# A minibinder on the helical face of a flavin reductase

The surface our binder covers is made of helices and a short connecting loop. Arginines line much of it, with small nonpolar side chains and threonines between them, while the loop offers serines and exposed backbone. It belongs to a flavin reductase from Micromonospora.

The target sequence is: MADAVIHAPTRPTWLCRACGSPWPCLTRKRQLKVLFQCDAVRMRRHLVRYLADASADLGESSTRQLTERLLGWCDRPLPRPP

The starting binder, 75 residues long, is: SPKSPFQEFKEAVKNAPEDLKKKLKKLKENPSDKLAKEIFKLMKSRGNEPAIKLVRDVGAKNFILILKVVVERNL

Here is the predicted structure of the unmutated complex.
């Protein structure tokens, strides 16, 4: 049985459970690019479902900033791992 | 107590006038970009401030997806 912590969001803070970075972390973004074969429309459709929950939890965060955080990277290449 | 633009938009969809509600229910049953864009044009022409504010913040492509999700989850 695998005990590995997955790169999922921790609520209500929306930090990555595995690495502590703001979710989605770079690792999760890479996983999603692989999973959806870099199809930005499909990734955005998946991620937009989190946007309402994140907005509720992070209520004072700018809607523009939160949308950019969750969805804005889907159309762009990711930085390479260090 | 301040509501986010997402919550304001969700409430506007839930409380839409009957003619708009019919179109929103059609979008729920048969999601299409064309119908979603038609609904947004109608919201804009009627001065629906939650929709106008939201599209300004998220852009048209993201708004279309959000509208489909809001309709799916709330109607």

At the outset, the binder's helix 5 lies along target R44, V48 and R49, its helix 4 meets target T63 and T67, and its N-terminus sits by target S55. Every structure and outcome here is a computational prediction, and none comes from an assay. Each mutant is made from the current lead, the best design so far, and judged against it. Mutations are always in the binder.

## Where helices 4 and 5 meet the target

Might the L65S mutant be expected to bind the target more poorly? Yes, poorer binding is expected. The leucine rests against target R44, and with serine the binder has no reliably predicted position. An arginine has a hydrocarbon stem beneath its charged tip, and serine is probably too short to cover it. We keep the starting design.

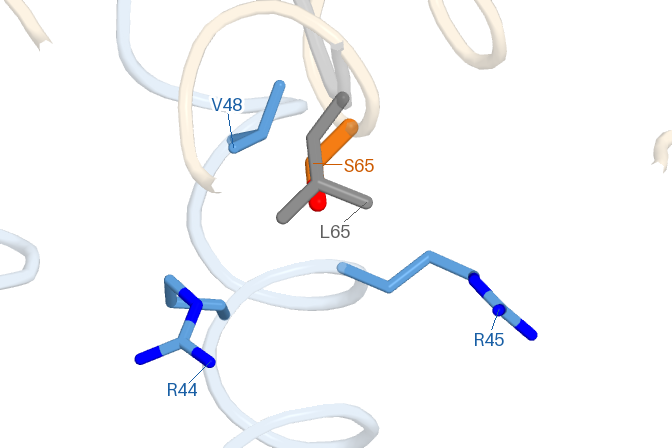
L65S beside target R44, R45 and V48, with the old side chain in gray, the new one in orange and target residues in blue. These views use one predicted model apiece and draw its polar contacts as dashes; the discussion ignores those that don't recur across predictions.

Does L54M improve binding to the target? Yes, by prediction, and this mutant becomes the current lead. Leucine only grazes target T63, and methionine does the same. Its more flexible chain may settle better there, but the contacts do not explain the gain.

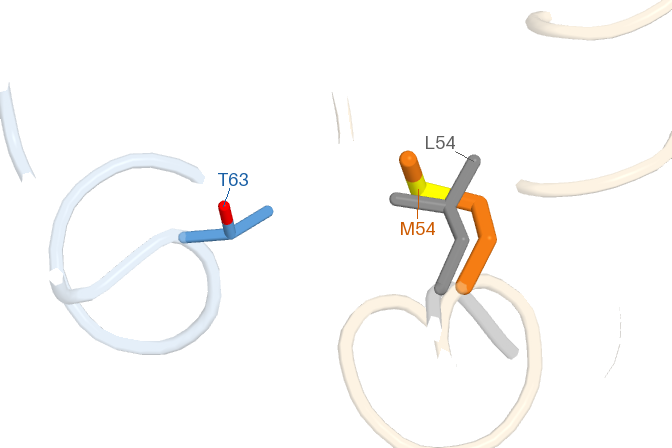
L54M beside target T63.

If I may ask, does I66L weaken the binder's hold? No, the modelled hold becomes firmer, and we carry the mutation forward. Isoleucine touches target V48, whereas leucine reaches both V48 and A52, so branching farther from the backbone seems to suit this nonpolar patch. Elsewhere, binder S4 and F6 pick up target G59 and A56 respectively, while binder R73 loses its hydrogen bond to the backbone of target R49.

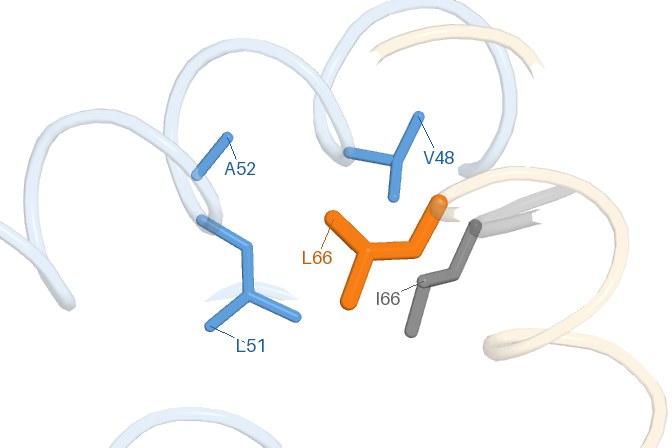
I66L with target V48, L51 and A52.

## The target's loop and the patch around V48

Is the mutant with P5F and L65Y an improvement or a regression? A predicted improvement, and both mutations join the current lead. Proline only brushes target T63, but phenylalanine lies against target S61 and S62 and forms a backbone-to-backbone hydrogen bond with S61. Unlike proline, it has a backbone NH to offer, which may help. Tyrosine covers target R44, R45 and V48, as the leucine does by this stage.

Elsewhere, binder D33 gains a salt bridge to target R45, M54 settles against target T63, S4 trades target G59 for S61, and F6 leaves target A56. Since the mutations arrive together, we cannot credit either alone.

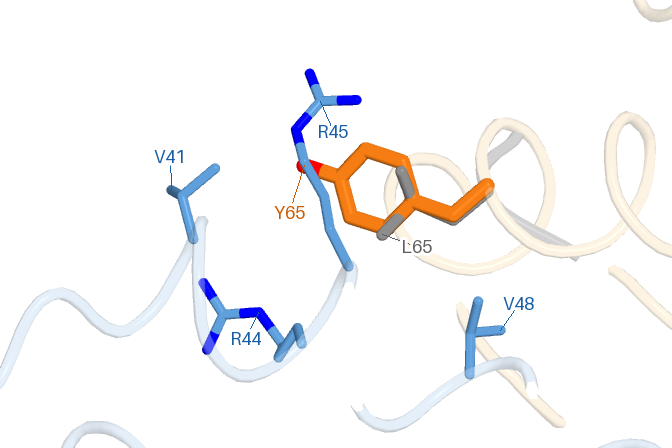
L65Y with target V41, R44, R45 and V48.

Might Y65L together with V69P be expected to bind more poorly? Yes, far more poorly. In the current lead, Y65 covers target R44, R45 and V48, and V69 leans on target R49; the mutant cannot be placed with confidence. Leucine has served at position 65 before, so suspicion falls on proline, which interrupts a helix's hydrogen bonding, though this pair does not isolate it.

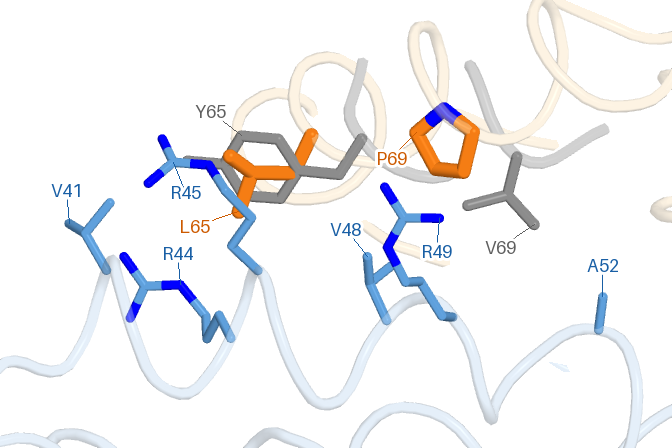
Y65L and V69P with target V41, R44, R45, V48, R49 and A52.

Does Y65Q improve binding? No, it is predicted to be roughly neutral, and tyrosine stays. Glutamine keeps target R45 and V48 but lets go of R44, and binder K68 no longer sits near the like charge of target R45. Recalling the serine mutant, we can infer that position 65 needs reach more than it needs an aromatic ring.

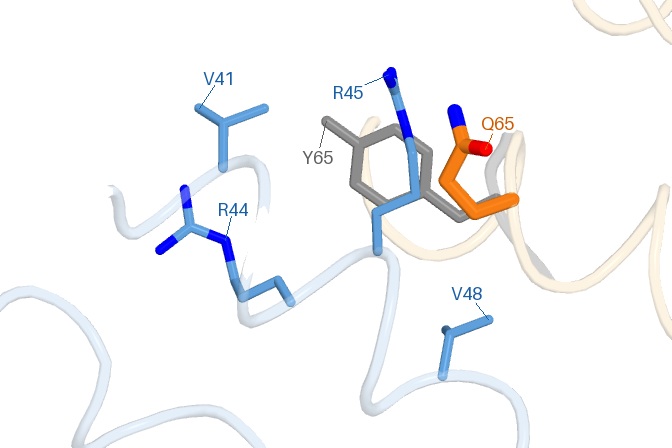
Y65Q with target V41, R44, R45 and V48.

## Target R64, R44 and the binder's periphery

Do D57T and V69Q together loosen the binder's hold? Yes, the predicted hold is greatly reduced, and no dependable binding arrangement emerges. Binder D57 hydrogen-bonds to target S62 and T63 and forms a salt bridge with R64, which uncharged threonine cannot do. Glutamine, meanwhile, puts a longer, polar chain where valine meets target R49. Either change could be responsible.

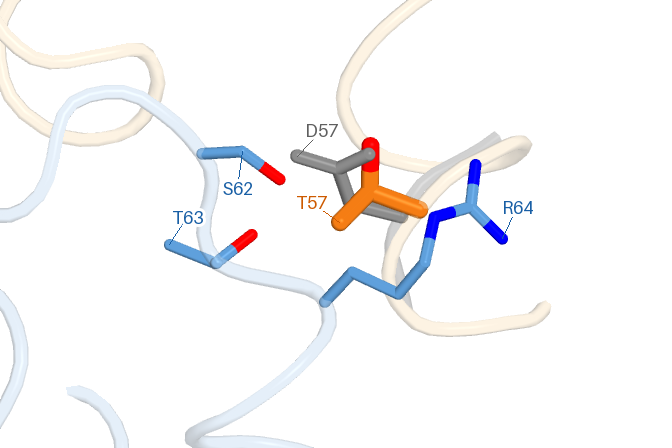
D57T, laid onto the earlier design's pose, with target S62, T63 and R64.

Is N74Y an improvement or a regression over the current lead? A large predicted regression. The asparagine has no lasting contact with the target, yet with tyrosine the binder's placement becomes uncertain. The contacts offer no explanation, although a bulky ring might disturb the end of helix 5.

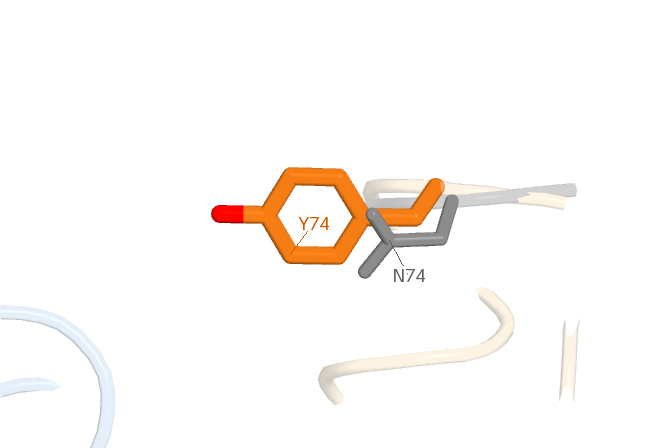
N74Y, laid onto the earlier design's pose, with no target residue near enough to draw.

Might F40M be expected to bind more poorly? No, binding should be similar, and the current lead stands. Neither side chain at this helix 3 position steadily engages the target, and both are large and nonpolar. Binder L66 slips off target V48 at no apparent cost.

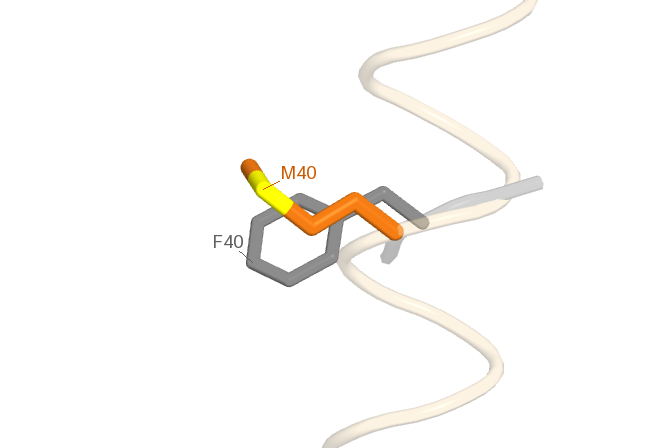
F40M, with no target residue near enough to draw.

Does K61E improve binding to the target? Yes, better binding is predicted, and this becomes the current lead. Lysine has no steady partner on the target, whereas glutamate forms a salt bridge with target R44. Reversing the charge beside an arginine is the likely source of the gain, which comes even though binder L66 loses touch with target V48.

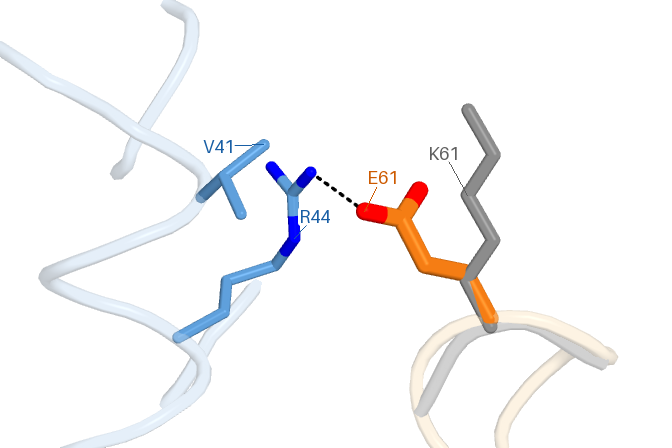
K61E with target V41 and R44.

May I ask whether E61Y with R73L reduces the hold? Yes, the computed hold falls sharply, leaving no trustworthy placement. Binder E61 pairs with target R44, and binder R73 pairs with target D53 while lying near the like charge of R49. Neither replacement can form a salt bridge, which plausibly explains the drop, but we cannot apportion it.

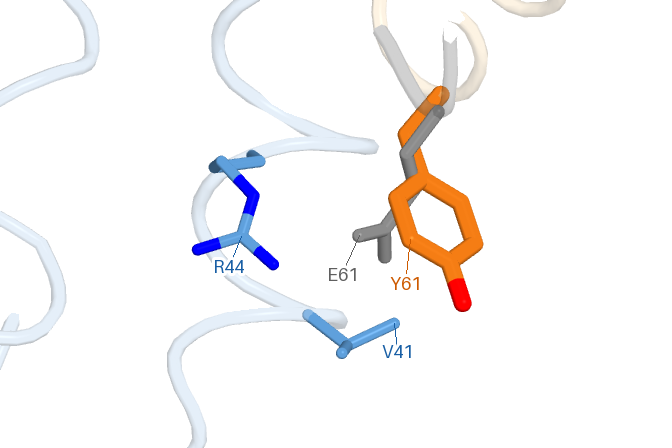
E61Y, laid onto the earlier design's pose, with target V41 and R44.

## Along target R45, R49 and D53

Is V69L an improvement or a regression? A regression, and by prediction a large one. Valine sits against target R49, and with leucine the complex is no longer confidently modelled. Both are nonpolar, so size or shape is the likely issue: there may be no room for another carbon.

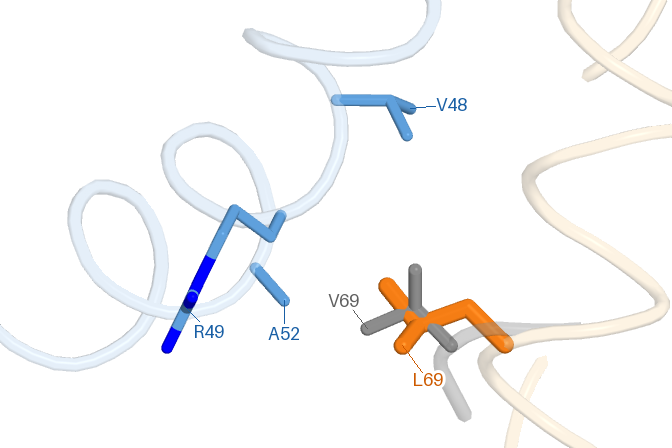
V69L with target V48, R49 and A52.

Might D33A be expected to bind more poorly? Yes, much poorer binding is expected. The aspartate reaches from helix 3 to form a salt bridge with target R45, and alanine finds no steady partner. Binder L66 regains target V48, but S4 and F5 lose contacts with target S61 and S62, including the backbone hydrogen bond. The cost may reflect both the missing charge and the loosened loop contacts.

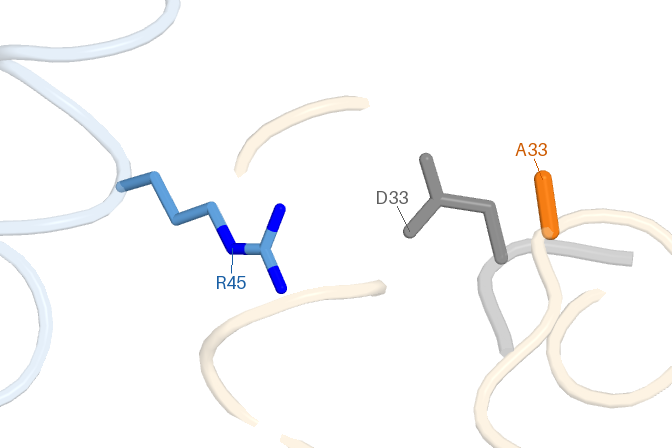
D33A beside target R45.

Does R73Q improve binding? No, it makes predicted binding far worse, and the binder's position becomes doubtful. Glutamine removes a positive charge near target R49, but it also gives up the salt bridge to target D53. That attraction appears to outweigh the repulsion.

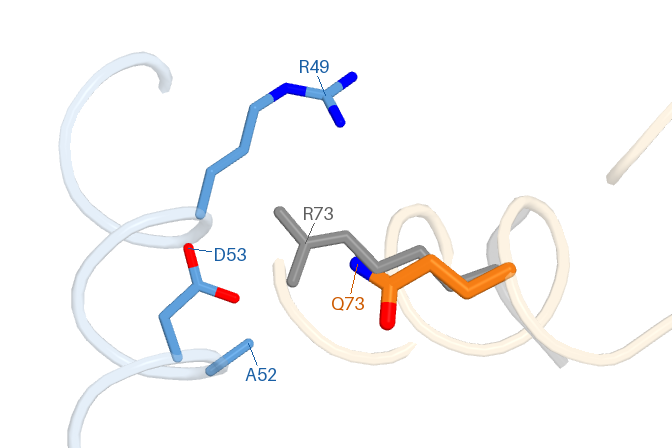
R73Q, laid onto the earlier design's pose, with target R49, A52 and D53.

And does K68V reduce how well the binder holds on? Yes, the modelled hold is reduced. Lysine sits near the like charge of target R45, while valine makes no lasting target contact, so the local contacts do not explain the decline. Binder S4 and F5 again lose contacts with target S61 and S62. Valine is less suited to helices than lysine and may shift the binder.

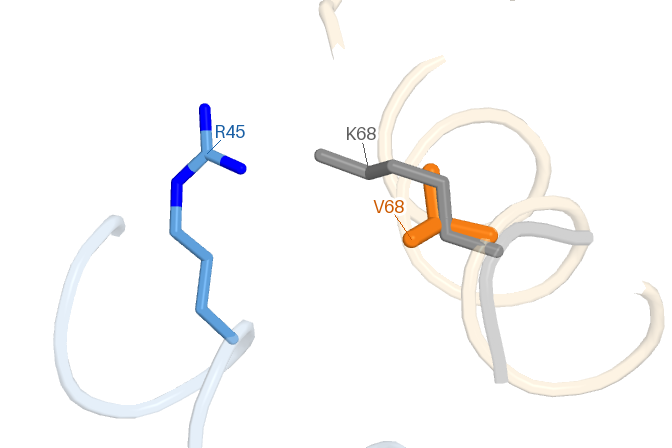
K68V beside target R45.

## The patches around target T63 and R49

Is D57Y an improvement or a regression over the current lead? A large computed regression, with no convincing bound arrangement. The aspartate nestles against target T63 and R64, hydrogen-bonds to S62 and the T63 backbone, and pairs with R64's charge. A bulky, neutral tyrosine probably cannot reproduce this compact network at the start of a target helix.

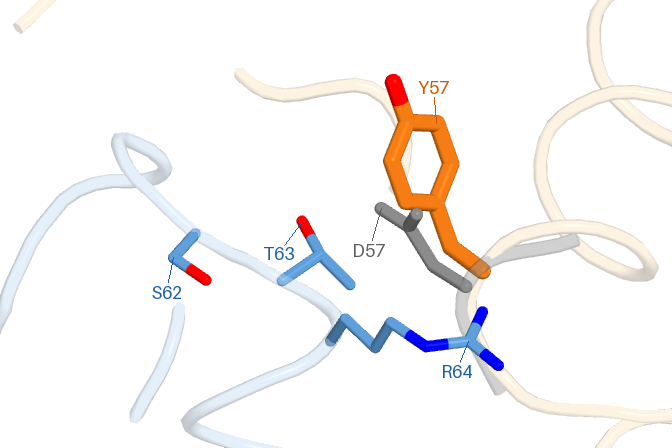
D57Y with target S62, T63 and R64.

Might V69I be expected to bind more poorly? Yes, far poorer binding is expected. Isoleucine keeps valine's contact with target R49 and adds V48, which binder L66 also regains. Yet binder S4 and F5 lose contacts with target S61 and S62. Taken with the leucine result, this suggests that extra bulk here upsets the fit elsewhere.

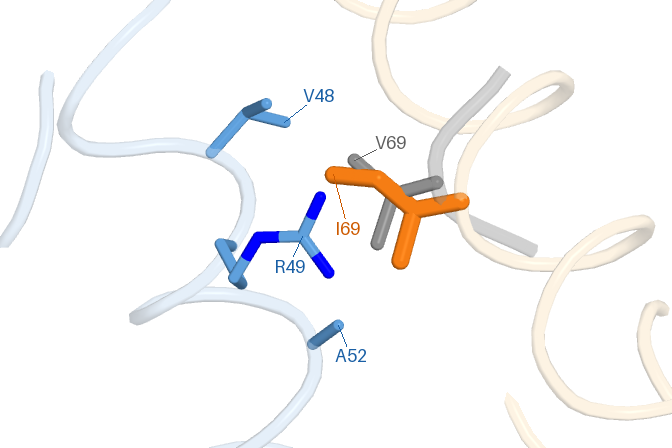
V69I with target V48, R49 and A52.

Do V58F and K68N together improve binding? No, they make predicted binding far worse, and where the binder sits becomes unclear. Binder V58 fits against target T63 and T67, where phenylalanine may be too large. Asparagine removes the lysine near target R45 and is also a poor helix former. The two effects cannot be separated.

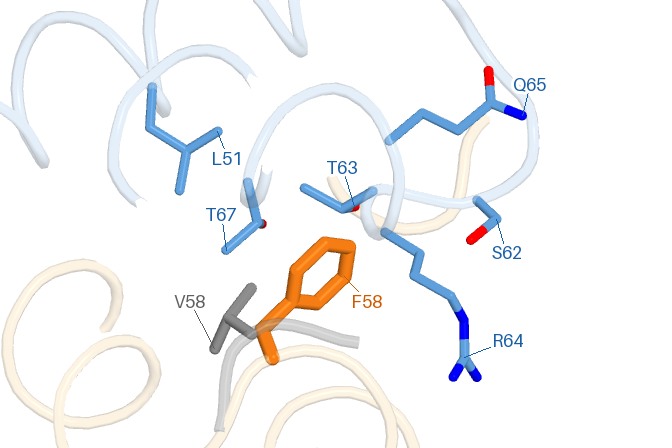
V58F, laid onto the earlier design's pose, with target L51, S62, T63, R64, Q65 and T67.

Would you say R73A reduces the binder's hold? It does, greatly, according to the prediction, and no reliable placement remains. Alanine avoids the like charge of target R49 but cannot pair with target D53. As with glutamine, the lost salt bridge is the likeliest cause.

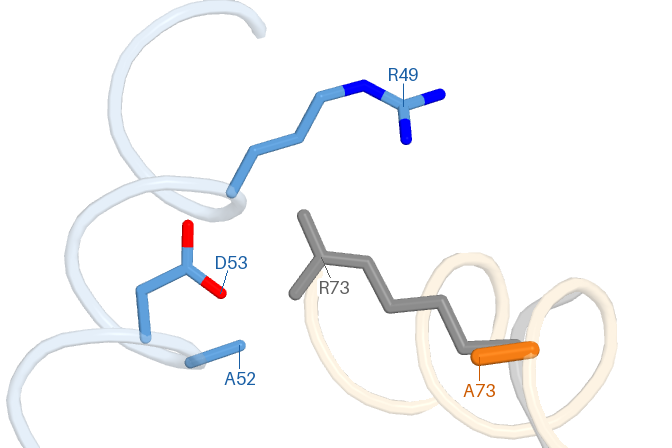
R73A, laid onto the earlier design's pose, with target R49, A52 and D53.

## The interface as a whole

The best design overall carries P5F, L54M, K61E, L65Y and I66L. It is predicted to bind far better than the start, and its interface is confidently modelled.

Its sequence is: SPKSFFQEFKEAVKNAPEDLKKKLKKLKENPSDKLAKEIFKLMKSRGNEPAIKMVRDVGAENFIYLLKVVVERNL

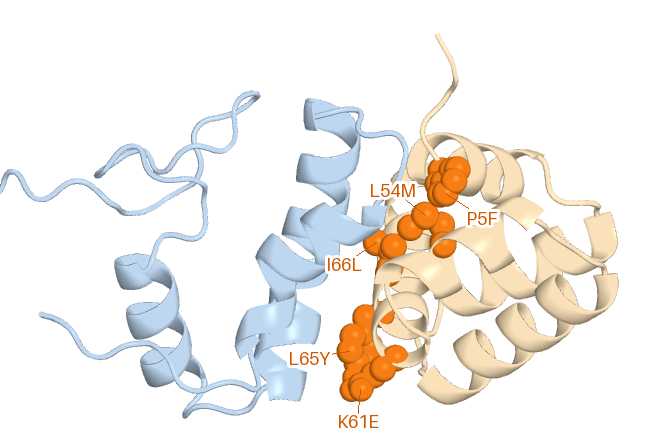
The final complex, with the target in pale blue, the binder in pale orange and side chains that differ from the start as orange spheres.

So what does this target want from a binder? The predictions favor complementary charges: binder D33, D57 and E61 opposite target R45, R64 and R44 respectively, and binder R73 opposite target D53. Binder E72 also pairs with target R49, though no mutant tests it.

Between those charges, they favor closely fitted side chains on the binder: methionine at 54 by target T63, leucine at 66 by target A52, and the small valine at 69 against target R49. Position 65 seems to need length, with tyrosine and glutamine about equal. Binder V58 meets target T63 and T67, and F5 lies along the target's loop, although both positions change only in double mutants.

The predictions argue against removing the tested salt bridges, enlarging V69, shrinking position 65 to serine or placing tyrosine at 74. They also favor keeping binder K68 and R73 despite the target arginines nearby, since every mutant that removes one of those apparent repulsions is predicted to bind worse.